# A nanobody against the UPF0122 protein BM613_09180

A leucine on one helix, with tyrosines and other leucines nearby, marks the site studied here on the UPF0122 protein BM613_09180 from Sulfoacidibacillus. The binder is a nanobody of 113 residues. Every structure and binding outcome here is computed, not measured.

Target sequence: MNAPWNTLETHLLFDYYGALLTERQQKVLAMRLFDDLSLTEVAQELEITRQAVHDLFHRTVEQLKDYEQKLGLIAADRRRKKILDELIERLRKEFSVTEEILEALRDVMQG

Starting nanobody: DVQLVESGGGLVQPGGSLRLSCAASESISRFKLMAWYRQGPGEQRELVAVISDGGRTAYADSVKGRFTISRDNAKNMVYLLMSNLRPEDTAVYYCNRGPYEPWGQGTQVTVSS

Structure prediction before any mutation:
Amino acid sequence: MNAPWNTLETHLLFDYYGALLTERQQKVLAMRLFDDLSLTEVAQELEITRQAVHDLFHRTVEQLKDYEQKLGLIAADRRRKKILDELIERLRKEFSVTEEILEALRDVMQG
Amino acid sequence: DVQLVESGGGLVQPGGSLRLSCAASESISRFKLMAWYRQGPGEQRELVAVISDGGRTAYADSVKGRFTISRDNAKNMVYLLMSNLRPEDTAVYYCNRGPYEPWGQGTQVTVSS
């Protein structure tokens, strides 16, 4: 079970918007989310107080949520993925397209 | 790699307006986010405005209501319309996606009476 700060939502927010954060914000989030460091461990690494780490992390996550509210990239990608999945299923059923070709199309479209 | 070239800066009086341009060497429709940053004298570079590929925007509190970011995918351009400029807006302005991407030379904006 992930701790309250280390959720799928927070990882997605960081993945989509992390590039907009300052270097210090990125470092705090990476330590907490990917290295699973405690507040005390991050505080020691950054040479700041545990409370400062807590406050910075919380404000940064709220900033990321605000970016998603304003910019909507996660929501847009979920909608596009849904449409793509429906199209691929139709191509498979109606045109007998091979799985090899469908996989190539998915790779091109997603990235 | 994408080259981004900033232009349109200059000297302007307080309360004035400027329109900055950012020309990209390839299609900007590929970029989910494009942003303007600025760096004042002796200051760290800060995010000013960001625009998504869908045209949604976000702004730093210090410029909200005065600056407008826009993009023209057909011309591979990103713009920053700055109005009601203040001396505190004096900075070199950069177009980029994030603080670790290669920076261009930027365009100087000077707001002085």
């Amino acid at each position: 079970m992930n701790a309250p700060w280390n959720t799928l939502e927070t990882h997605l927010l960081f993945d989509y918007y992390g590039a907009l954060l300052t270097e210090r914000q990125q470092k705090v989030l990476a330590m907490r989310l990917f290295d699973d460091l405690s507040l005390t461990e991050v505080a020691q690494e950054l040479e700041i107080t545990r409370q400062a780490v807590h406050d910075l992390f919380h404000r940064t996550v709220e900033q990321l949520k605000d970016y998603e509210q304003k910019l909507g990239l996660i929501a847009a990608d979920r909608r596009r993925k849904k449409i793509l999945d429906e199209l691929i299923e139709r191509l498979r059923k109606e045109f007998s397209v091979t799985e090899e070709i469908l996989e190539a199309l998915r790779d091109v479209m997603q990235g | 790699d994408v080259q981004l070239v900033e232009s349109g800066g200059g000297l302007v009086q307080p309360g004035g307006s400027l329109r900055l341009s950012c020309a990209a060497s390839e299609s900007i429709s590929r970029f989910k986010l494009m942003a303007w940053y600025r760096q004042g004298p002796g200051e760290q570079r800060e995010l000013v405005a960001v625009i998504s590929d869908g045209g949604r925007t976000a702004y730093a509190d210090s410029v909200k209501g005065r600056f407008t970011i826009s993009r023209d995918n057909a011309k591979n351009m990103v713009y920053l319309l700055m109005s009601n400029l203040r001396p505190e807006d004096t900075a070199v302005y950069y177009c980029n996606r994030g603080p670790y991407e290669p920076w261009g030379q930027g365009t100087q904006v000077t707001v002085s009476s």

That leucine is the target's L20. In the starting model, the binder's L33 and V50 cover it, along with target Y17, L71 and L73. Around this patch, binder K32 pairs with target D77, binder R56 hydrogen-bonds to the target's backbone, and the CDR3 loop rests on target A19, E23 and Q26.

Numbering runs sequentially along each chain and follows no antibody scheme. Each mutant is made from the best design so far, the incumbent, and compared with it.

## The CDR2 and CDR3 loops

Q: Is predicted binding lower or higher after R56H, in CDR2?

A: Neither; it is essentially the same, and the incumbent stays. Arginine hydrogen-bonds to the backbone of target Q69 and K70 and lies against K70 and L71. Histidine keeps only the L71 contact, which suggests that those hydrogen bonds are not essential.

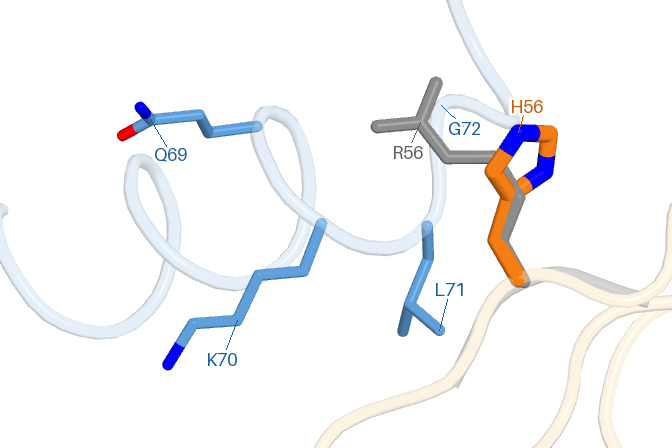
R56H beside target Q69, K70 and L71, with the old side chain in gray, the new one in orange and target residues in blue. Here and below, any dashes link polar atoms that lie close in one sampled model; the text goes by what most predictions agree on, which may be fewer bonds.

Q: What does P99N, in CDR3, do to predicted affinity?

A: It raises it, and this mutant becomes the incumbent. Proline simply rests on target A19. Asparagine forms a backbone-to-backbone hydrogen bond with A19 and also bonds to the backbone of target L21. Unlike proline, it has backbone and side-chain NH groups to donate, which probably explains the gain. Meanwhile, binder Y100 leaves target E23 and Q26 for A19.

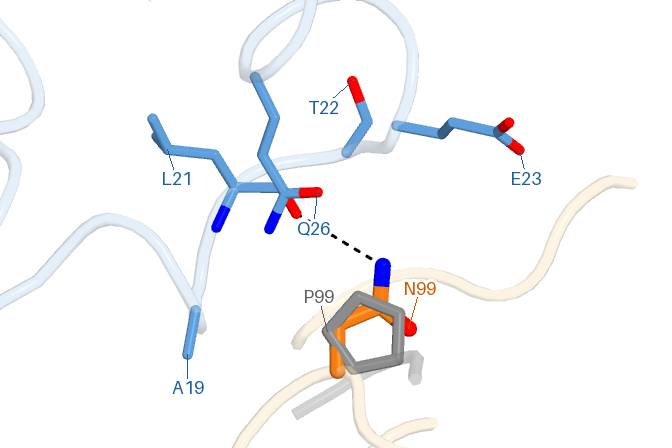
P99N with target A19, L21, E23 and Q26.

Q: How is modelled binding affected by S52R, in CDR2?

A: Very negatively. In the incumbent, serine only grazes target L71 and L73. Arginine presses against target Y16 and L73, and the nanobody shifts. Binder K32 trades target D77 and L73 for a salt bridge with D15, binder R56 takes over D77, and binder L33 loses target Y17. The long side chain seems not to fit the original arrangement.

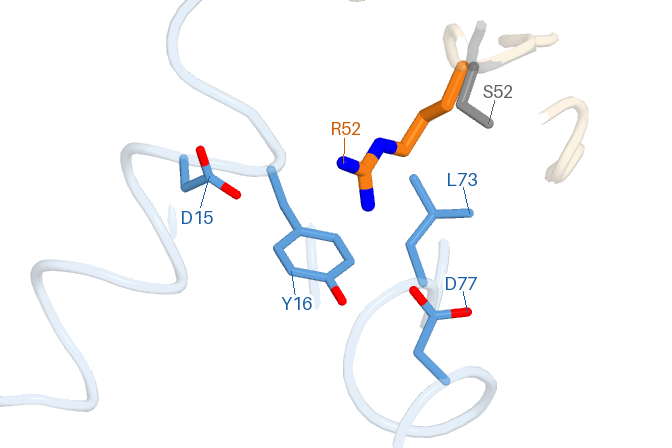
S52R with target D15, Y16, L73 and D77, the old binder laid onto the new pose.

Q: Does G98H, in CDR3, weaken or strengthen the predicted association?

A: It weakens it greatly. Glycine sits at the edge of contact with target A19 and L20, and with histidine there the nanobody cannot be placed reliably. A ring may crowd this spot, or the loop may need glycine's flexibility.

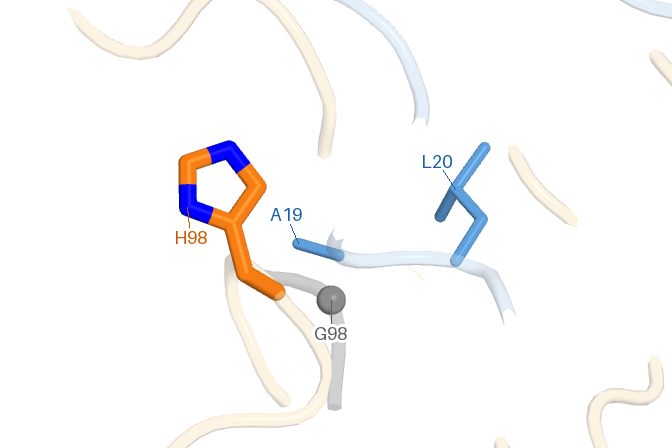
G98H near target A19 and L20.

## The leucine patch

Q: Does predicted binding rise after L33Y in CDR1 together with V50L in CDR2?

A: No, it falls steeply. Binder L33 normally covers target Y17, L20 and L73, while V50 covers L20 and L71. The mutant has no dependable bound structure. Enlarging both side chains may overfill the patch, but neither mutation can be blamed separately.

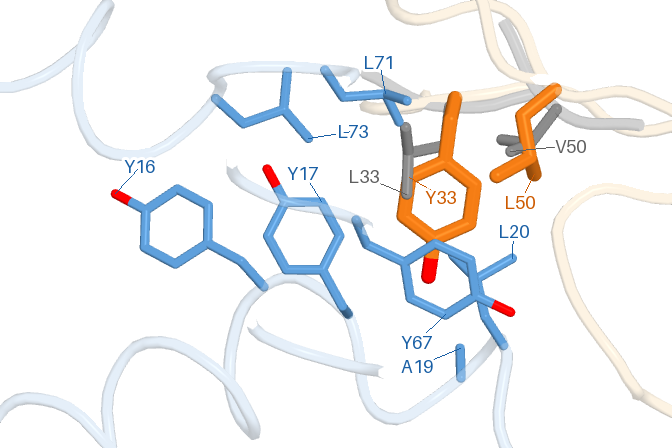
L33Y and V50L with target Y17, L20, L71 and L73.

Q: Does L33F reduce the binder's predicted affinity?

A: No, it leaves it about as is, and the incumbent keeps leucine. Phenylalanine holds on to target L20 and L73 and exchanges Y17 for A19, while the binder's framework residue L47 picks up target L20. One nonpolar surface apparently stands in for another.

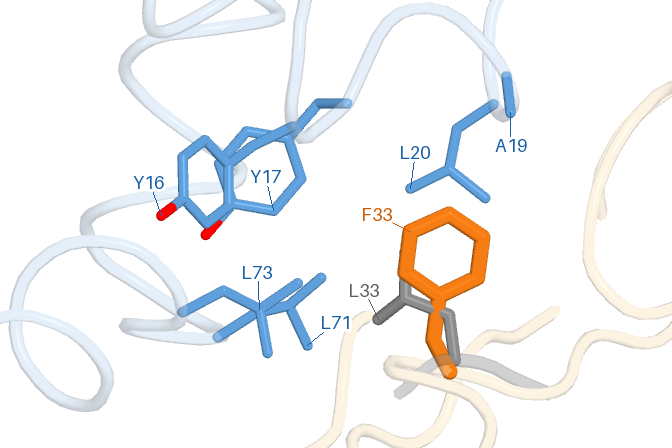
L33F with target Y17, A19, L20 and L73.

## CDR3 and the target's A19

Q: Is computed binding lower or higher after N99L?

A: Lower. The hydrogen bonds to the backbone of target A19 and L21 disappear, leucine hardly reaches A19, and binder Y100 loses its contact with A19 too. A purely nonpolar side chain seems a poor partner for exposed backbone.

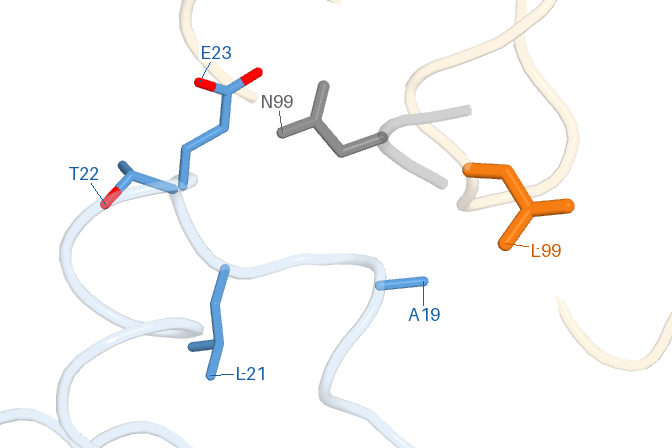
N99L with target A19, L21, T22 and E23.

Q: What does Y100L, in CDR3, do to expected affinity?

A: It raises it, and the new incumbent carries P99N and Y100L. Tyrosine and leucine both lean on target A19, so the contacts do not explain the gain. A compact aliphatic side chain may simply sit more easily against alanine's methyl group.

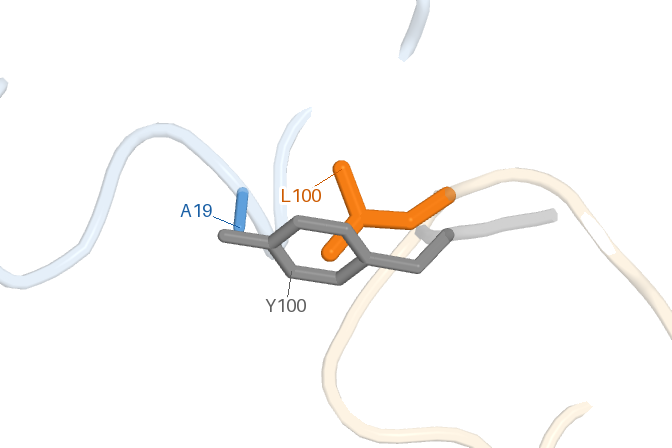
Y100L beside target A19.

## The backbone contacts of CDR2 and CDR3

Q: How is predicted binding affected by R56Y combined with G98M?

A: Negatively, by a wide margin. The mutations replace the arginine that bonds to the backbone of target Q69 and K70 and the glycine beside target A19 and L20. No trustworthy pose emerges. Bulk at position 98 is a plausible cause, given G98H, but the tyrosine may contribute.

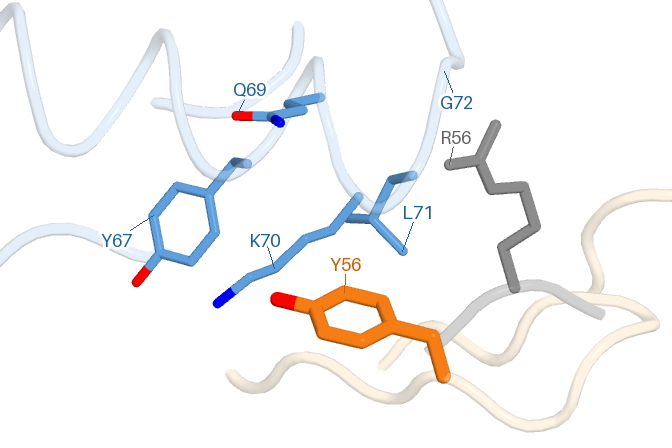
R56Y with target Q69, K70, L71 and G72.

Q: Does R56L weaken or strengthen the modelled association?

A: It weakens it sharply. Arginine lies by target Q69, K70 and L71, whereas leucine ends up against target A76, D77 and R80, a different stretch of surface. Lost hydrogen bonds cannot be the whole reason, since histidine loses them at no clear cost. The position may prefer a polar side chain, with leucine favoring another placement.

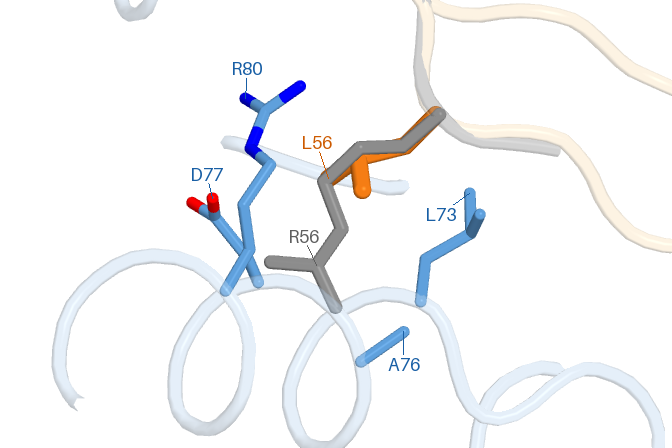
R56L with target A76, D77 and R80, the old binder laid onto the new pose.

Q: Does predicted binding rise after N99L, now that position 100 is leucine?

A: No, it falls, and this time a long way. The hydrogen bonds to target A19 and L21 vanish again, and binder L100 comes off A19. A new hydrogen bond from binder Y37 to the A19 backbone evidently does not compensate. N99 appears to help position its neighbor, whether that is tyrosine or leucine.

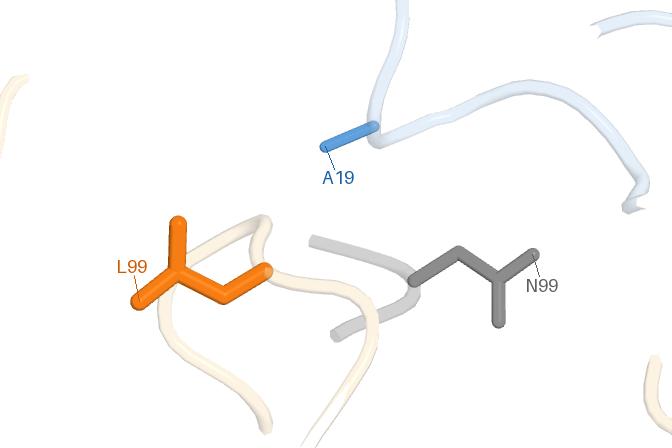
N99L near target A19, the old binder laid onto the new pose.

## The surface around the target's L20

Q: Does L33D reduce predicted affinity?

A: Yes, it reduces it severely, and the model settles on no reliable complex. Leucine lies against target Y17, L20 and L73. Aspartate would have to shed water to enter that largely nonpolar setting, with no opposite charge among those residues to repay the cost, which is the likely problem.

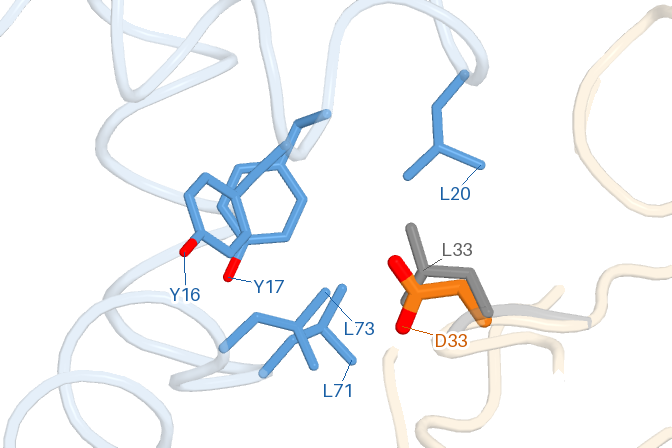
L33D with target Y17, L20 and L73, the mutant laid onto the earlier design's pose.

Q: Is expected binding lower or higher after V50K?

A: Much lower. Valine fits against target L20 and L71, and with lysine the nanobody's placement becomes uncertain. Both the length and the charge of lysine probably suit this leucine surface badly.

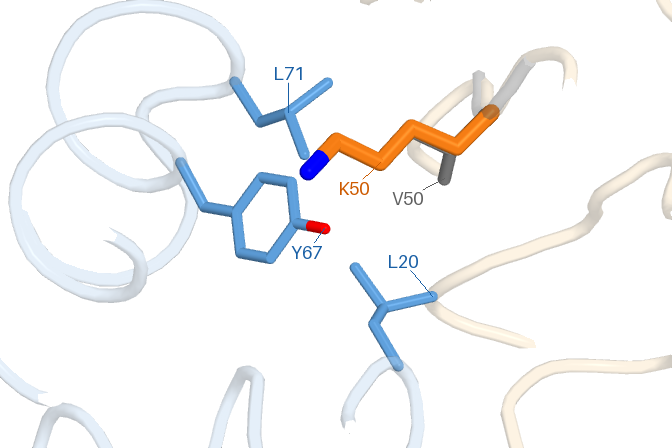
V50K with target L20, Y67 and L71, the mutant laid onto the earlier design's pose.

Q: What does G98S do to computed affinity?

A: It lowers it. Serine skims target A19 and L20 just as glycine does, but binder L100 loses its contact with A19. Even a small side chain seems to disturb the loop, in keeping with the larger predicted loss from histidine.

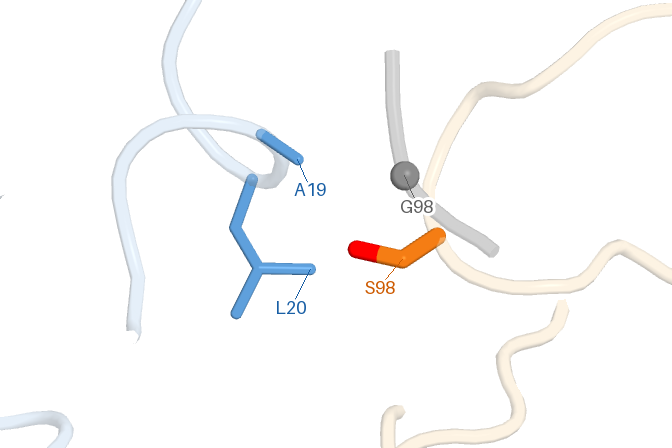
G98S near target A19 and L20.

Q: How is modelled binding affected by N99E?

A: Negatively. Glutamate only brushes target A19, the hydrogen bonds to A19 and L21 are gone, and binder L100 again leaves A19. Polarity alone seems insufficient: asparagine's amide can donate a hydrogen bond to a backbone carbonyl, while glutamate's carboxylate cannot.

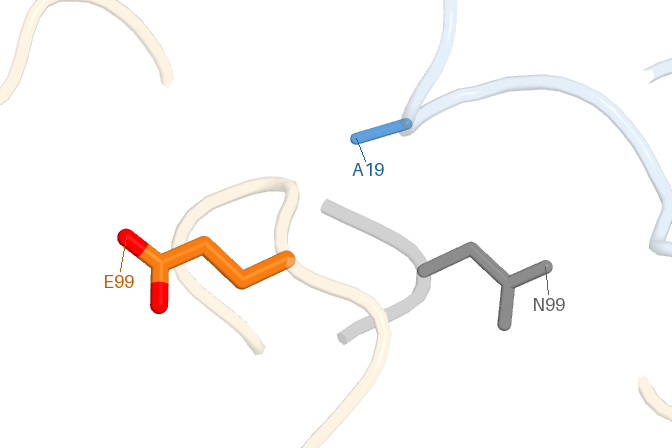
N99E near target A19, the old binder laid onto the new pose.

Q: Does L33Y with G98F weaken or strengthen the predicted association?

A: It weakens it drastically, leaving no credible pose. Aromatic rings replace both the leucine over target Y17, L20 and L73 and the glycine next to A19 and L20. The other results at position 98 make G98F suspect. L33Y is not tested alone, so its share is unknown.

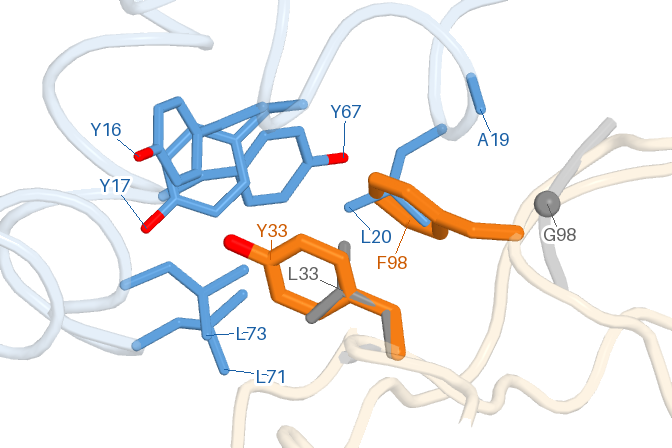
L33Y and G98F with target Y17, A19, L20 and L73, the mutant laid onto the earlier design's pose.

## The target's L71, L73 and the rim of the site

Q: Does predicted binding rise after R56Q together with N99F?

A: No, it falls heavily. Glutamine stays against target L71 but drops the hydrogen bonds to Q69 and K70. Phenylalanine keeps the backbone bond with target A19 and spreads over L21, T22 and E23, yet the hydrogen bond to L21 goes, as does binder L100's contact with A19. The added packing apparently cannot offset these losses, though the effects of the two mutations cannot be separated.

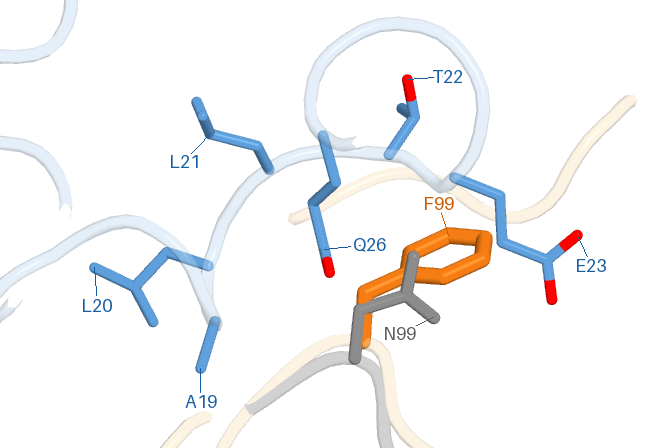
N99F with target A19, L21, T22 and E23.

Q: Does K32R in CDR1 with A58W in CDR2 reduce predicted affinity?

A: No, it raises it, and both mutations join the incumbent. Arginine keeps lysine's contact with target L73 and its salt bridge with D77, while the close approach to the like-charged target R80 disappears. Tryptophan keeps alanine's contacts with target K70 and L71, extends onto Y67 and hydrogen-bonds to D66, as its broad ring and indole NH allow. Either mutation, or both, could account for the gain.

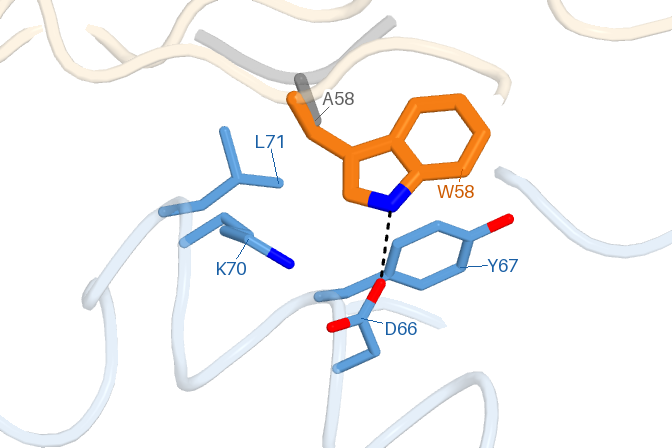
A58W with target D66, Y67, K70 and L71.

Q: Is modelled binding lower or higher after L33W?

A: Far lower. Tryptophan retains target L20 and L73 but swaps Y17 for Y16. Binder R32 also gains target Y16, and binder L47 gains target L20, so the contacts alone do not explain the drop. Since phenylalanine is tolerated here, tryptophan may exceed the available room.

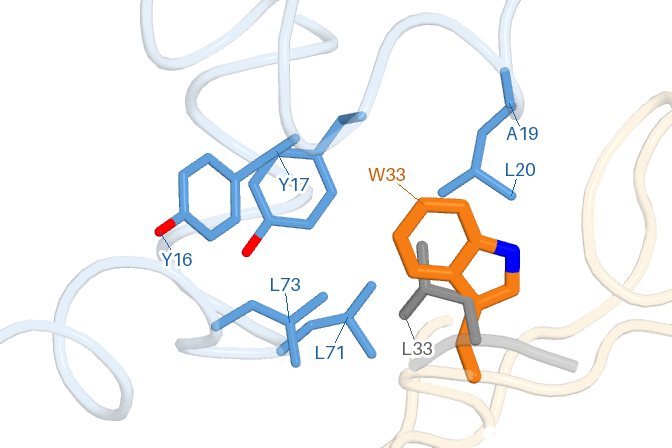
L33W with target Y16, Y17, L20 and L73.

## The whole interface

The best design overall carries K32R, A58W, P99N and Y100L. Its predicted binding is far better than that of the starting nanobody, and its interface is modelled with confidence.

Final sequence: DVQLVESGGGLVQPGGSLRLSCAASESISRFRLMAWYRQGPGEQRELVAVISDGGRTWYADSVKGRFTISRDNAKNMVYLLMSNLRPEDTAVYYCNRGNLEPWGQGTQVTVSS

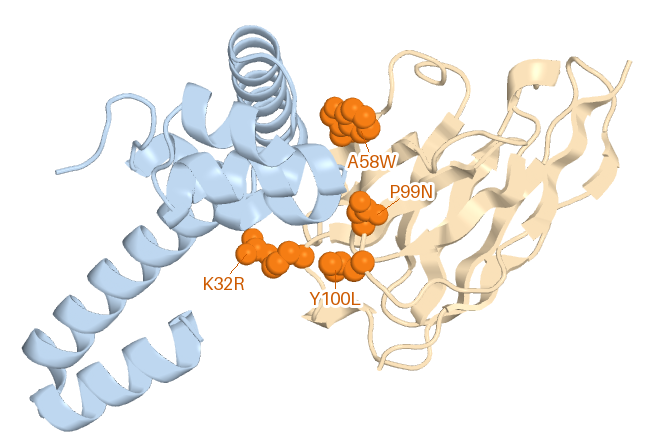
The final complex, with the target in pale blue, the binder in pale orange and the side chains that differ from the start as orange spheres.

At the center, the predictions favor moderately sized nonpolar side chains over target L20, L71 and L73: leucine or phenylalanine at binder position 33, and valine at 50. Along target A19 and L21, they favor glycine at binder position 98, an asparagine at 99 that hydrogen-bonds to the backbone, and leucine over tyrosine at 100. At the rim, they favor the combination of binder R32 by target D77 and binder W58 by target D66 and Y67, with arginine or histidine at 56.

The predictions argue against putting charge on the leucine patch, as L33D and V50K do, and against tryptophan at 33, arginine at 52 and leucine at 56. They also disfavor adding even a small side chain at 98, or trading the amide at 99 for leucine or glutamate.